Designing a minibinder against a Bacteroidales peptidase S24/S26A/S26B/S26C domain-containing protein

Target sequence, possibly a single domain of the protein: MRGTALKSISNGMLFSEVRRLIGEGRQVTLLSKGYSMLPFIVGGRDSVLLEPCRDVAVYDILLCEISPGRYVIHRLVGIDGGTLTLMGDGNLMATEHCSRADVVAKVVGIVRPDGRNIDCCSASERRKARLWLRLLPLRRFLLALWRRTHRSLLQD

Starting binder sequence: DDEDKFTESDIKQLKKYIDKLEKRVKRNGSKVLKILLKLLKLALKYIEKEVEFNKEGIKVEEYIVN

Computed backbone of the complex, before any changes:
């Protein structure tokens, strides 16, 4: 994996390096953290494959700098003029807003520990994302079920 | 990070969603809707157990019987 050997460095150094590599047109693989993209990305288990972002479309998963030094990997759920609205798949209410200039990279793949790669750009994955967004009123219940049936994947 | 306990109100709300979805599945049930219905019913089962546990307050972890 090209993005391997990312050791214990600060997030600022990490994302500066990611931004540099993406700016050179290169792909970066990054181990995900946290659970804000449940059920699609499980932090600590899944890695994300990042590529330069040419165009954005609703349902894309984007690495964005939403304020100075603050980065999220979240789903694009709305575009209104120059404003992008992001929401973690595991979030119930919280959203973020940024501009196209704040987009660092697009997540094109989710890589499992066994090497399986989920193509985030596929029609199948986009349909799942659309459905998941439409299920927002039920998301809390579905996530509760997911967590109870996947406790081994959750730390603490 | 806001740890929300489920409540009786949440159970009522989930039952309403299940009821609506059951009626829709009867009229025009796609495979996706049938799977969603099954998942929501399973979620209800877990949530009902959690709410009942919370009503009982502090769970007695163990007691000794001669």
């Amino acid at each position: 994996m090209r993005g391997t050997a990312l050791k214990s460095i600060s997030n600022g150094m990490l994302f500066s390096e990611v931004r540099r590599l993406i700016g050179e047109g290169r792909q970066v693989t990054l181990l995900s953290k946290g659970y804000s993209m449940l059920p699609f990305i499980v932090g600590g288990r899944d890695s994300v494959l990042l590529e330069p972002c040419r165009d954005v479309a609703v349902y894309d998963i984007l690495l964005c700098e939403i304020s100075p030094g603050r980065y999220v990997i979240h789903r694009l759920v709305g575009i209104d003029g120059g404003t992008l609205t992001l929401m973690g798949d595991g979030n119930l209410m919280a959203t973020e807003h940024c501009s196209r200039a704040d987009v660092v990279a697009k997540v094109v793949g989710i890589v499992r520990p066994d090497g399986r790669n989920i193509d985030c750009c596929s029609a199948s994955e986009r349909r799942k994302a659309r459905l998941w967004l439409r299920l927002l009123p039920l998301r809390r219940f579905l996530l509760a079920l997911w967590r109870r049936t996947h406790r081994s994947l959750l730390q603490d | 990070d806001d740890e929300d306990k489920f409540t009786e109100s949440d159970i009522k709300q989930l039952k309403k969603y299940i009821d609506k979805l059951e009626k829709r599945v009867k009229r025009n049930g796609s495979k996706v809707l049938k799977i969603l219905l099954k998942l929501l019913k399973l979620a209800l089962k877990y949530i009902e157990k959690e709410v009942e546990f919370n009503k009982e307050g502090i769970k007695v972890e163990e007691y000794i019987v001669n």

The site is a helical stretch of the target where hydrophobic residues, including L135, L138, F141, L142 and L145, lie beside the positively charged R140 and R148. The binder meets it with two helices and the loop preceding the first. The binder is 66 residues long, and every residue named with a higher number belongs to the target.

All structures here are modelled, so every effect on binding is a prediction, not a measurement. Each mutant is made from the current lead, initially the starting binder, and compared with it.

Problem. Is predicted binding to the target preserved in the L36F mutant?

Solution. No, it is predicted to fall sharply. In the lead, L36 on the binder's second helix rests against the target's L135 and L142. With phenylalanine there, no reliable bound structure emerges. Both side chains are hydrophobic, so the likely difficulty is the size and shape of the rigid ring. Leucine stays.

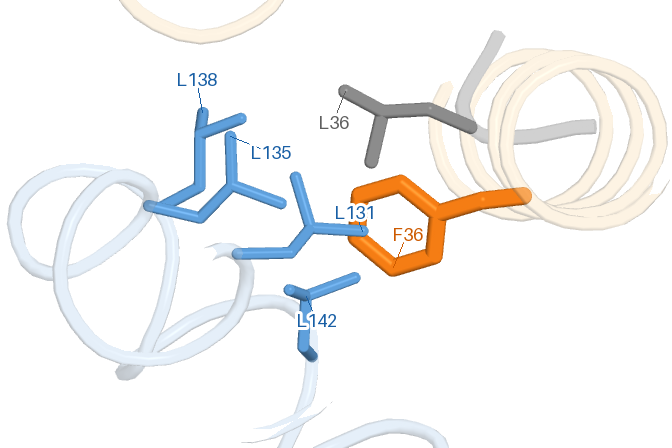
L36F beside the target's L131, L135, L138 and L142, with the old side chain gray, the new one orange and target residues blue. Here and below, any dashes link polar atoms that lie close in one sampled model; the discussion ignores those that don't recur across predictions.

Problem. Characterise the predicted effect of Q13K on binding.

Solution. Neutral: modelled binding is essentially unaltered. Q13, on the first helix, only grazes the target's F141, and lysine does the same. Such a marginal contact apparently accommodates either long polar side chain. The lead is unchanged.

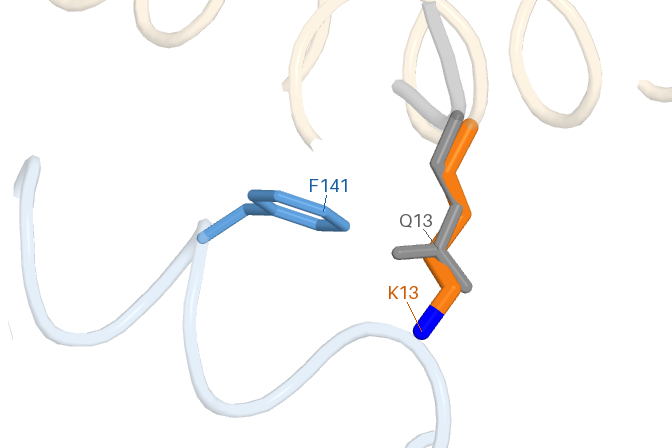
Q13K with the target's F141.

Problem. Does A43K sacrifice predicted binding strength?

Solution. Yes, a great deal is predicted to be lost. The small A43, on the second helix, sits against the target's L145, while the mutant has no dependable placement on the target. A long, charged lysine probably cannot fit a hydrophobic space suited to a methyl group. Alanine is retained.

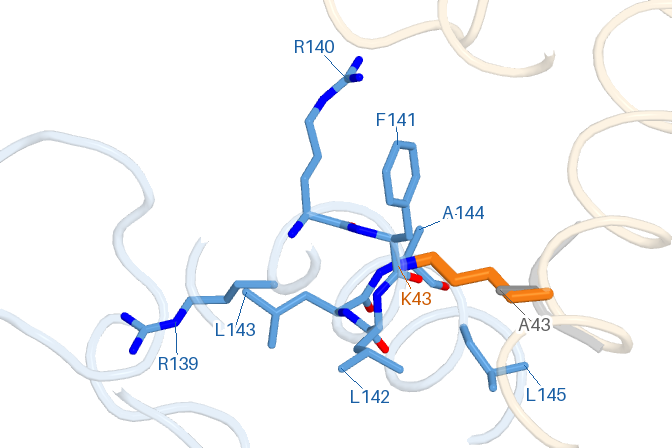
A43K overlaid on the lead's pose, with target residues R139 through L145.

Problem. Might the F6E mutant be expected to bind more poorly?

Solution. Yes, much poorer binding is expected. F6, in the binder's opening loop, lies against the target's R140, F141 and A144, and the glutamate mutant yields no convincing complex. An acid might seem a good partner for R140, but it evidently cannot replace the broad nonpolar face of the ring. F6 stays.

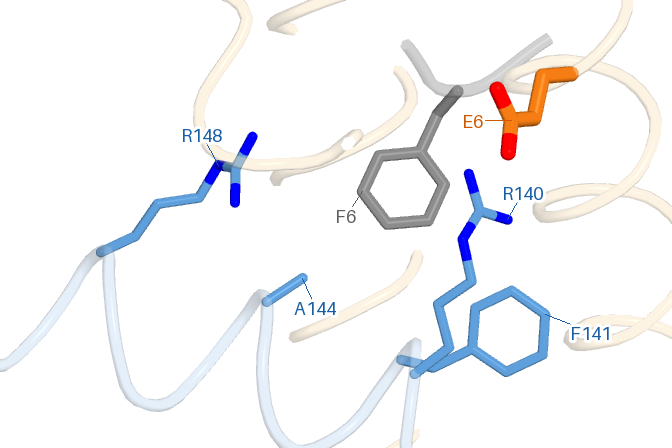
F6E overlaid on the lead's pose, with the target's R140, F141, A144 and R148.

Problem. Is binding predicted to be preserved in the D10G/L36F mutant?

Solution. No, modelled binding is greatly reduced, and no trustworthy complex forms. D10G removes the first helix's salt bridge to the target's R140, and L36F replaces the leucine that meets L135 and L142. Since L36F alone already has this outcome, the cost of the glycine cannot be judged. Neither mutation is kept.

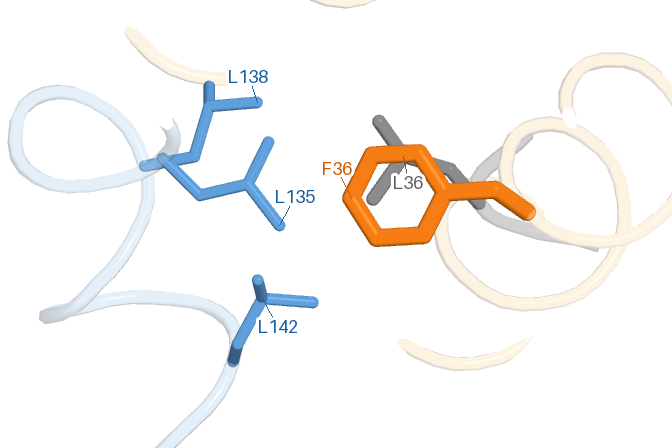
L36F of the double mutant overlaid on the lead's pose, with the target's L135, L138 and L142.

Problem. Characterise the effect of F6D on modelled binding.

Solution. Strongly unfavourable: predicted binding suffers badly. Aspartate, like glutamate, leaves the binder without a reliable pose. Two acids of different lengths now behave alike, which suggests that position 6 needs nonpolar bulk against the target's R140, F141 and A144. The lead keeps F6.

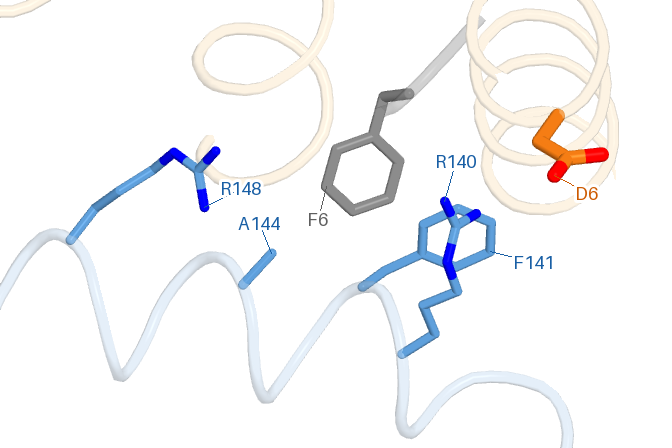
F6D overlaid on the lead's pose, with the target's R140, F141, A144 and R148.

Problem. Does K5D sacrifice binding strength in the model?

Solution. No, predicted strength improves. K5, in the opening loop, only brushes the target's R140, whereas D5 forms a backbone hydrogen bond to it. The binder's Y46 also gains contact with the target's T149. Removing a positive charge near an arginine may let the loop settle closer. K5D becomes the current lead.

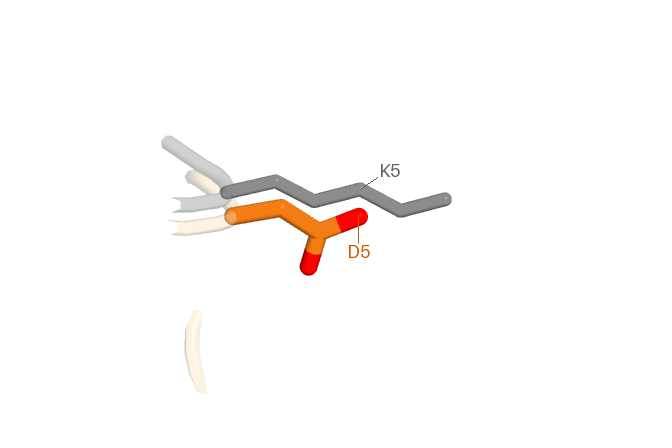
K5D, with no target residue near enough to draw.

Problem. Might the L39I/E50H mutant be expected to bind more poorly?

Solution. Yes, poorer binding is expected. On the second helix, L39 leans on the target's L145, but isoleucine only skims L142 and L145. E50 forms a salt bridge with R148, while histidine makes no lasting contact. The binder's D10 gains contact with F141, but Y17 loses it, and Y46 loses L145 and T149. Looser packing, the missing charge pair or both could be responsible. Neither mutation is adopted.

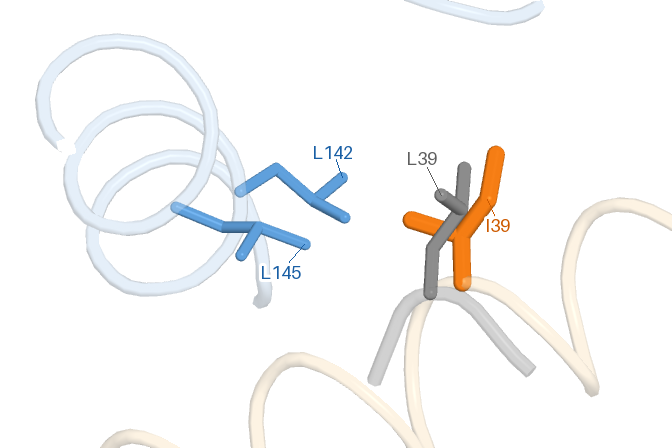
L39I of the double mutant, with the target's L142 and L145.

Problem. Is predicted binding preserved in the D5V mutant?

Solution. Preserved and, by prediction, greatly improved. V5 keeps the backbone hydrogen bond to the target's R140, so that bond does not need an acidic side chain. Nearby, the binder's E3 now touches L92 and makes a backbone hydrogen bond to R140, and D4 makes one to R148, although A43 loses contact with L145. Branched valine may favor an extended backbone that lays the loop along the target better than lysine or aspartate does. This mutant becomes the current lead.

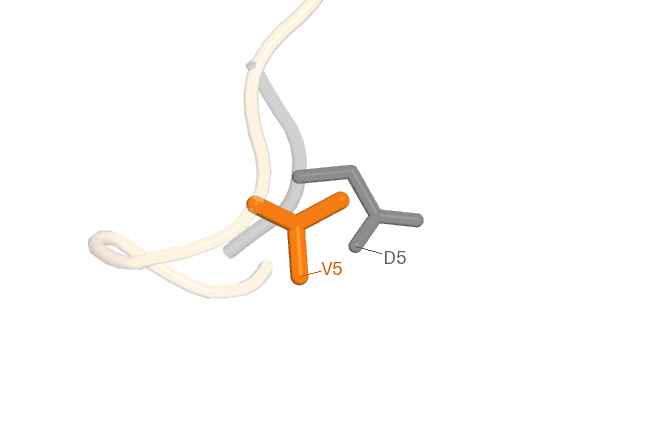
D5V, with no target residue close enough to show.

Problem. Characterise the predicted effect of L42K on binding.

Solution. Neutral: computed binding is about the same. L42, on the second helix, touches the target's L145, and so does lysine. Its hydrocarbon stem can presumably supply the contact while the charged tip reaches water, something lysine apparently cannot manage at neighbouring position 43. The lead retains leucine.

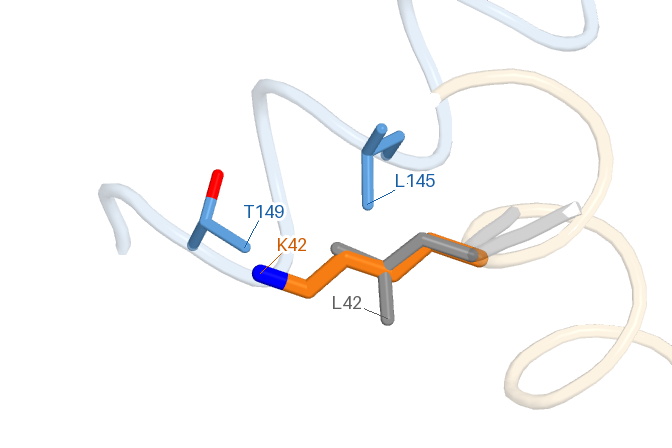
L42K with the target's L145 and T149.

Problem. Does L36I/L40A sacrifice predicted binding strength?

Solution. Yes, the predicted loss is large. In the current lead, L36 meets the target's L135, L138 and L142, while I36 meets L131, R134 and L135. L40, also on the second helix, covers L138 and L142, but alanine reaches only L138. New contacts appear from the binder's D10 to F141, Y17 to P137 and L39 to L135, yet E3 lets go of L92 and R140, and Y17 of F141. The binder seems to slide off L142, though neither mutation can be singled out. Both leucines stay.

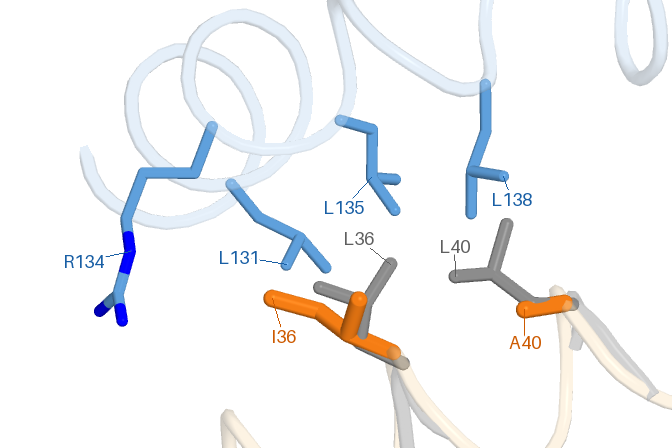
L36I/L40A with the lead overlaid on the mutant's pose, beside the target's L131, R134, L135 and L138.

Problem. Might the L14V/L40F mutant be expected to bind more poorly?

Solution. Yes, far poorer binding is expected. In the lead, L14 on the first helix touches the target's F141, and L40 touches L138 and L142. The mutant cannot be placed with confidence. Valine may fall short, phenylalanine may crowd its neighbours, or both, so staying hydrophobic is apparently not enough. The lead stands.

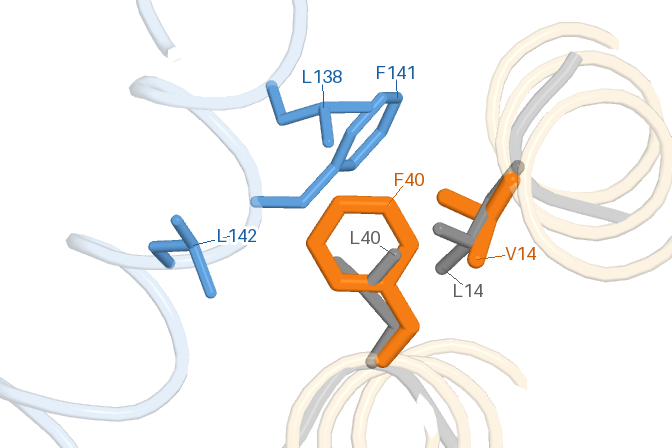
L14V/L40F overlaid on the lead's pose, with the target's L138, F141 and L142.

Problem. Is modelled binding preserved in the D10L mutant?

Solution. No, it is predicted to drop steeply, with no dependable bound arrangement. Leucine cannot form the salt bridge that D10 makes with the target's R140. This time position 10 changes alone, which suggests that the charge pair helps hold the first helix against the target. D10 is retained.

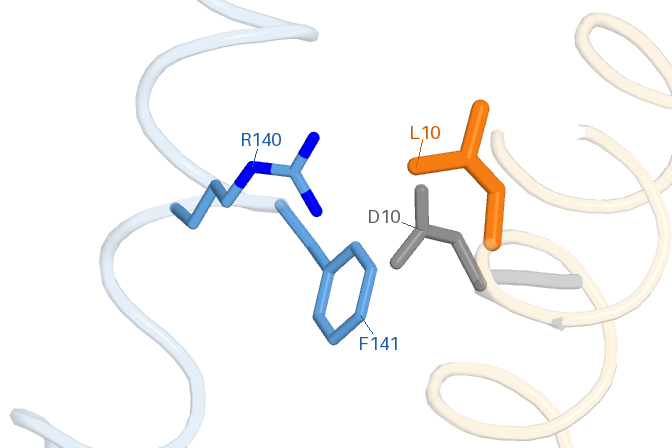
D10L overlaid on the lead's pose, with the target's R140 and F141.

Problem. Characterise the effect of T7D/E61P on predicted binding.

Solution. Favourable: binding is predicted to improve. Both positions lie in binder loops, and neither holds a steady contact with the target before or after. The binder's Q13, however, now rests against the target's F141. Aspartate can cap the start of a helix and proline can stiffen a loop, so the benefit may be indirect, but neither can be credited alone. Both pass into the new lead.

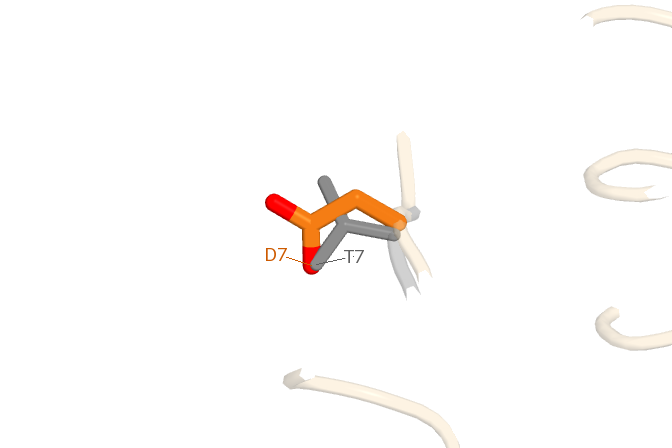
T7D of the double mutant, with no target residue within drawing range.

Problem. Does K59V sacrifice computed binding strength?

Solution. Yes, the predicted sacrifice is severe. Position 59 is in a loop toward the binder's C-terminus, and neither lysine nor valine engages the target steadily. The contacts do not explain this result. Lysine stays.

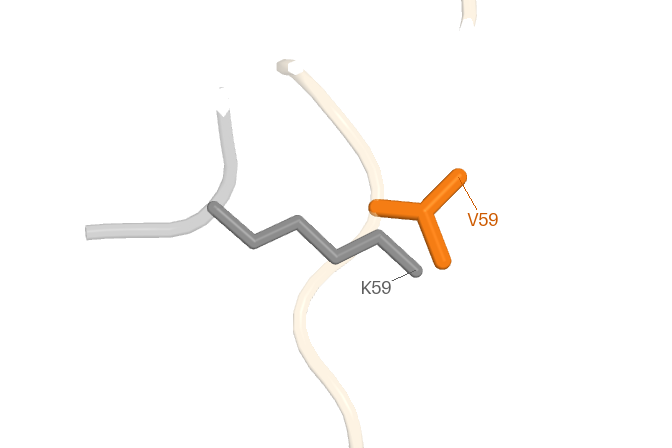
K59V with the lead overlaid on the mutant's pose, and no target residue near enough to draw.

Problem. Might the N28T/L42K mutant be expected to bind more poorly?

Solution. No, predicted binding is similar. Loop position 28 has no persistent target contact as asparagine or threonine, and K42 again preserves the contact with the target's L145. This agrees with the tolerance seen for L42K alone. Neither mutation is carried forward.

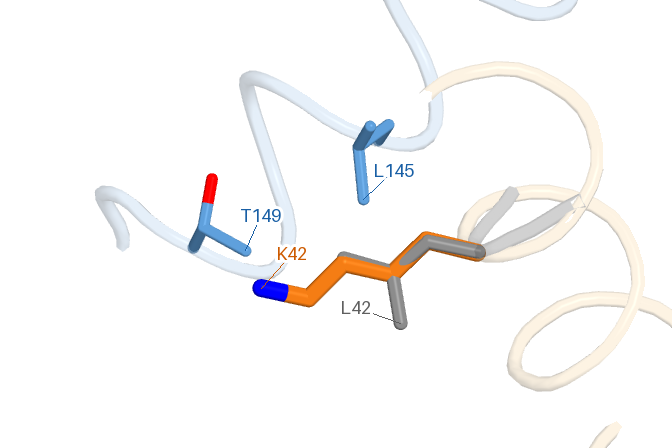
L42K of the double mutant, with the target's L145 and T149.

Problem. Is binding predicted to be preserved in the I58G mutant?

Solution. Yes, it is essentially preserved in the model. Neither isoleucine nor glycine at this loop position makes steady contact with the target, so the side chain seems dispensable for binding, even though it adjoins the sensitive K59. The lead is unchanged.

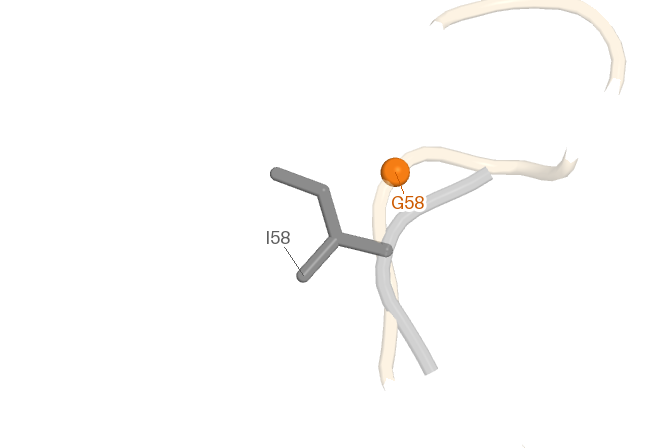
I58G, with no target residue close enough to show.

Problem. Characterise the predicted effect of L40R on binding.

Solution. Strongly unfavourable: modelled binding suffers heavily. L40 nestles against the target's L138 and L142, and the arginine mutant gives no credible complex. Burying a large charged group among leucines is probably too costly. L40 stays.

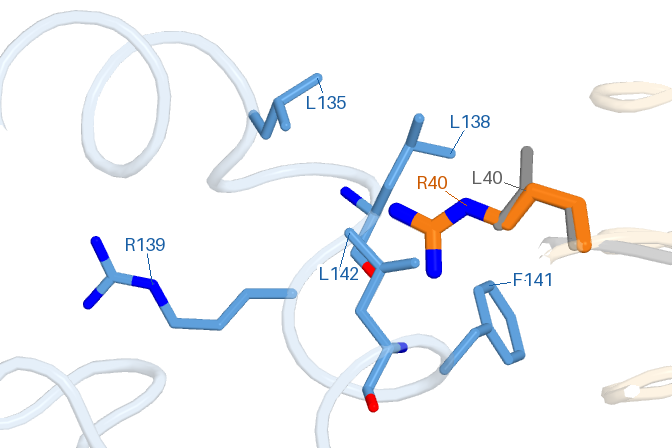
L40R overlaid on the lead's pose, with the target's L135, L138, R139, F141 and L142.

The best design is K5V/T7D/E61P relative to the start. It has a confidently modelled interface and is predicted to bind far better than the starting binder.

Final sequence: DDEDVFDESDIKQLKKYIDKLEKRVKRNGSKVLKILLKLLKLALKYIEKEVEFNKEGIKVPEYIVN

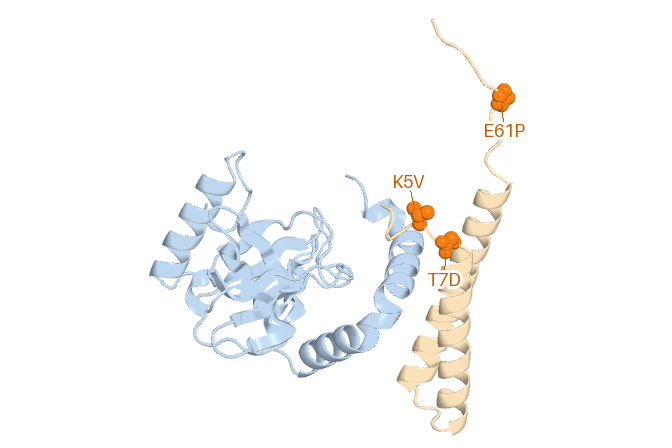
The final complex, with the target pale blue, the binder pale orange and the side chains that differ from the start as orange spheres.

The predictions favor a closely fitted hydrophobic centre. The binder's F6, L14 and Y17, joined by Q13, gather around the target's F141. L36 and L40 cover the patch formed by L135, L138 and L142, while L39, L42 and Y46 meet L145. They favor keeping an aromatic ring at 6, leucines at 36 and 40, and a small residue at 43. The leucines at 14 and 39 are also worth keeping, though each was changed only in a double mutant.

Around that centre, the models favor acids facing the target's arginines: D10 with R140, E50 with R148, and D4 with R147 and R148. Of these, only D10 was tested alone. Valine is the best residue tried at 5, where the opening loop grips the target through backbone hydrogen bonds, and D7 with P61 helps as a pair. Lysine is tolerated at 13 and 42, as is glycine at 58.

The predictions argue against acids at 6, positive charges at 40 or 43, phenylalanine at 36, leucine at 10 and, for reasons the contacts do not reveal, valine at 59.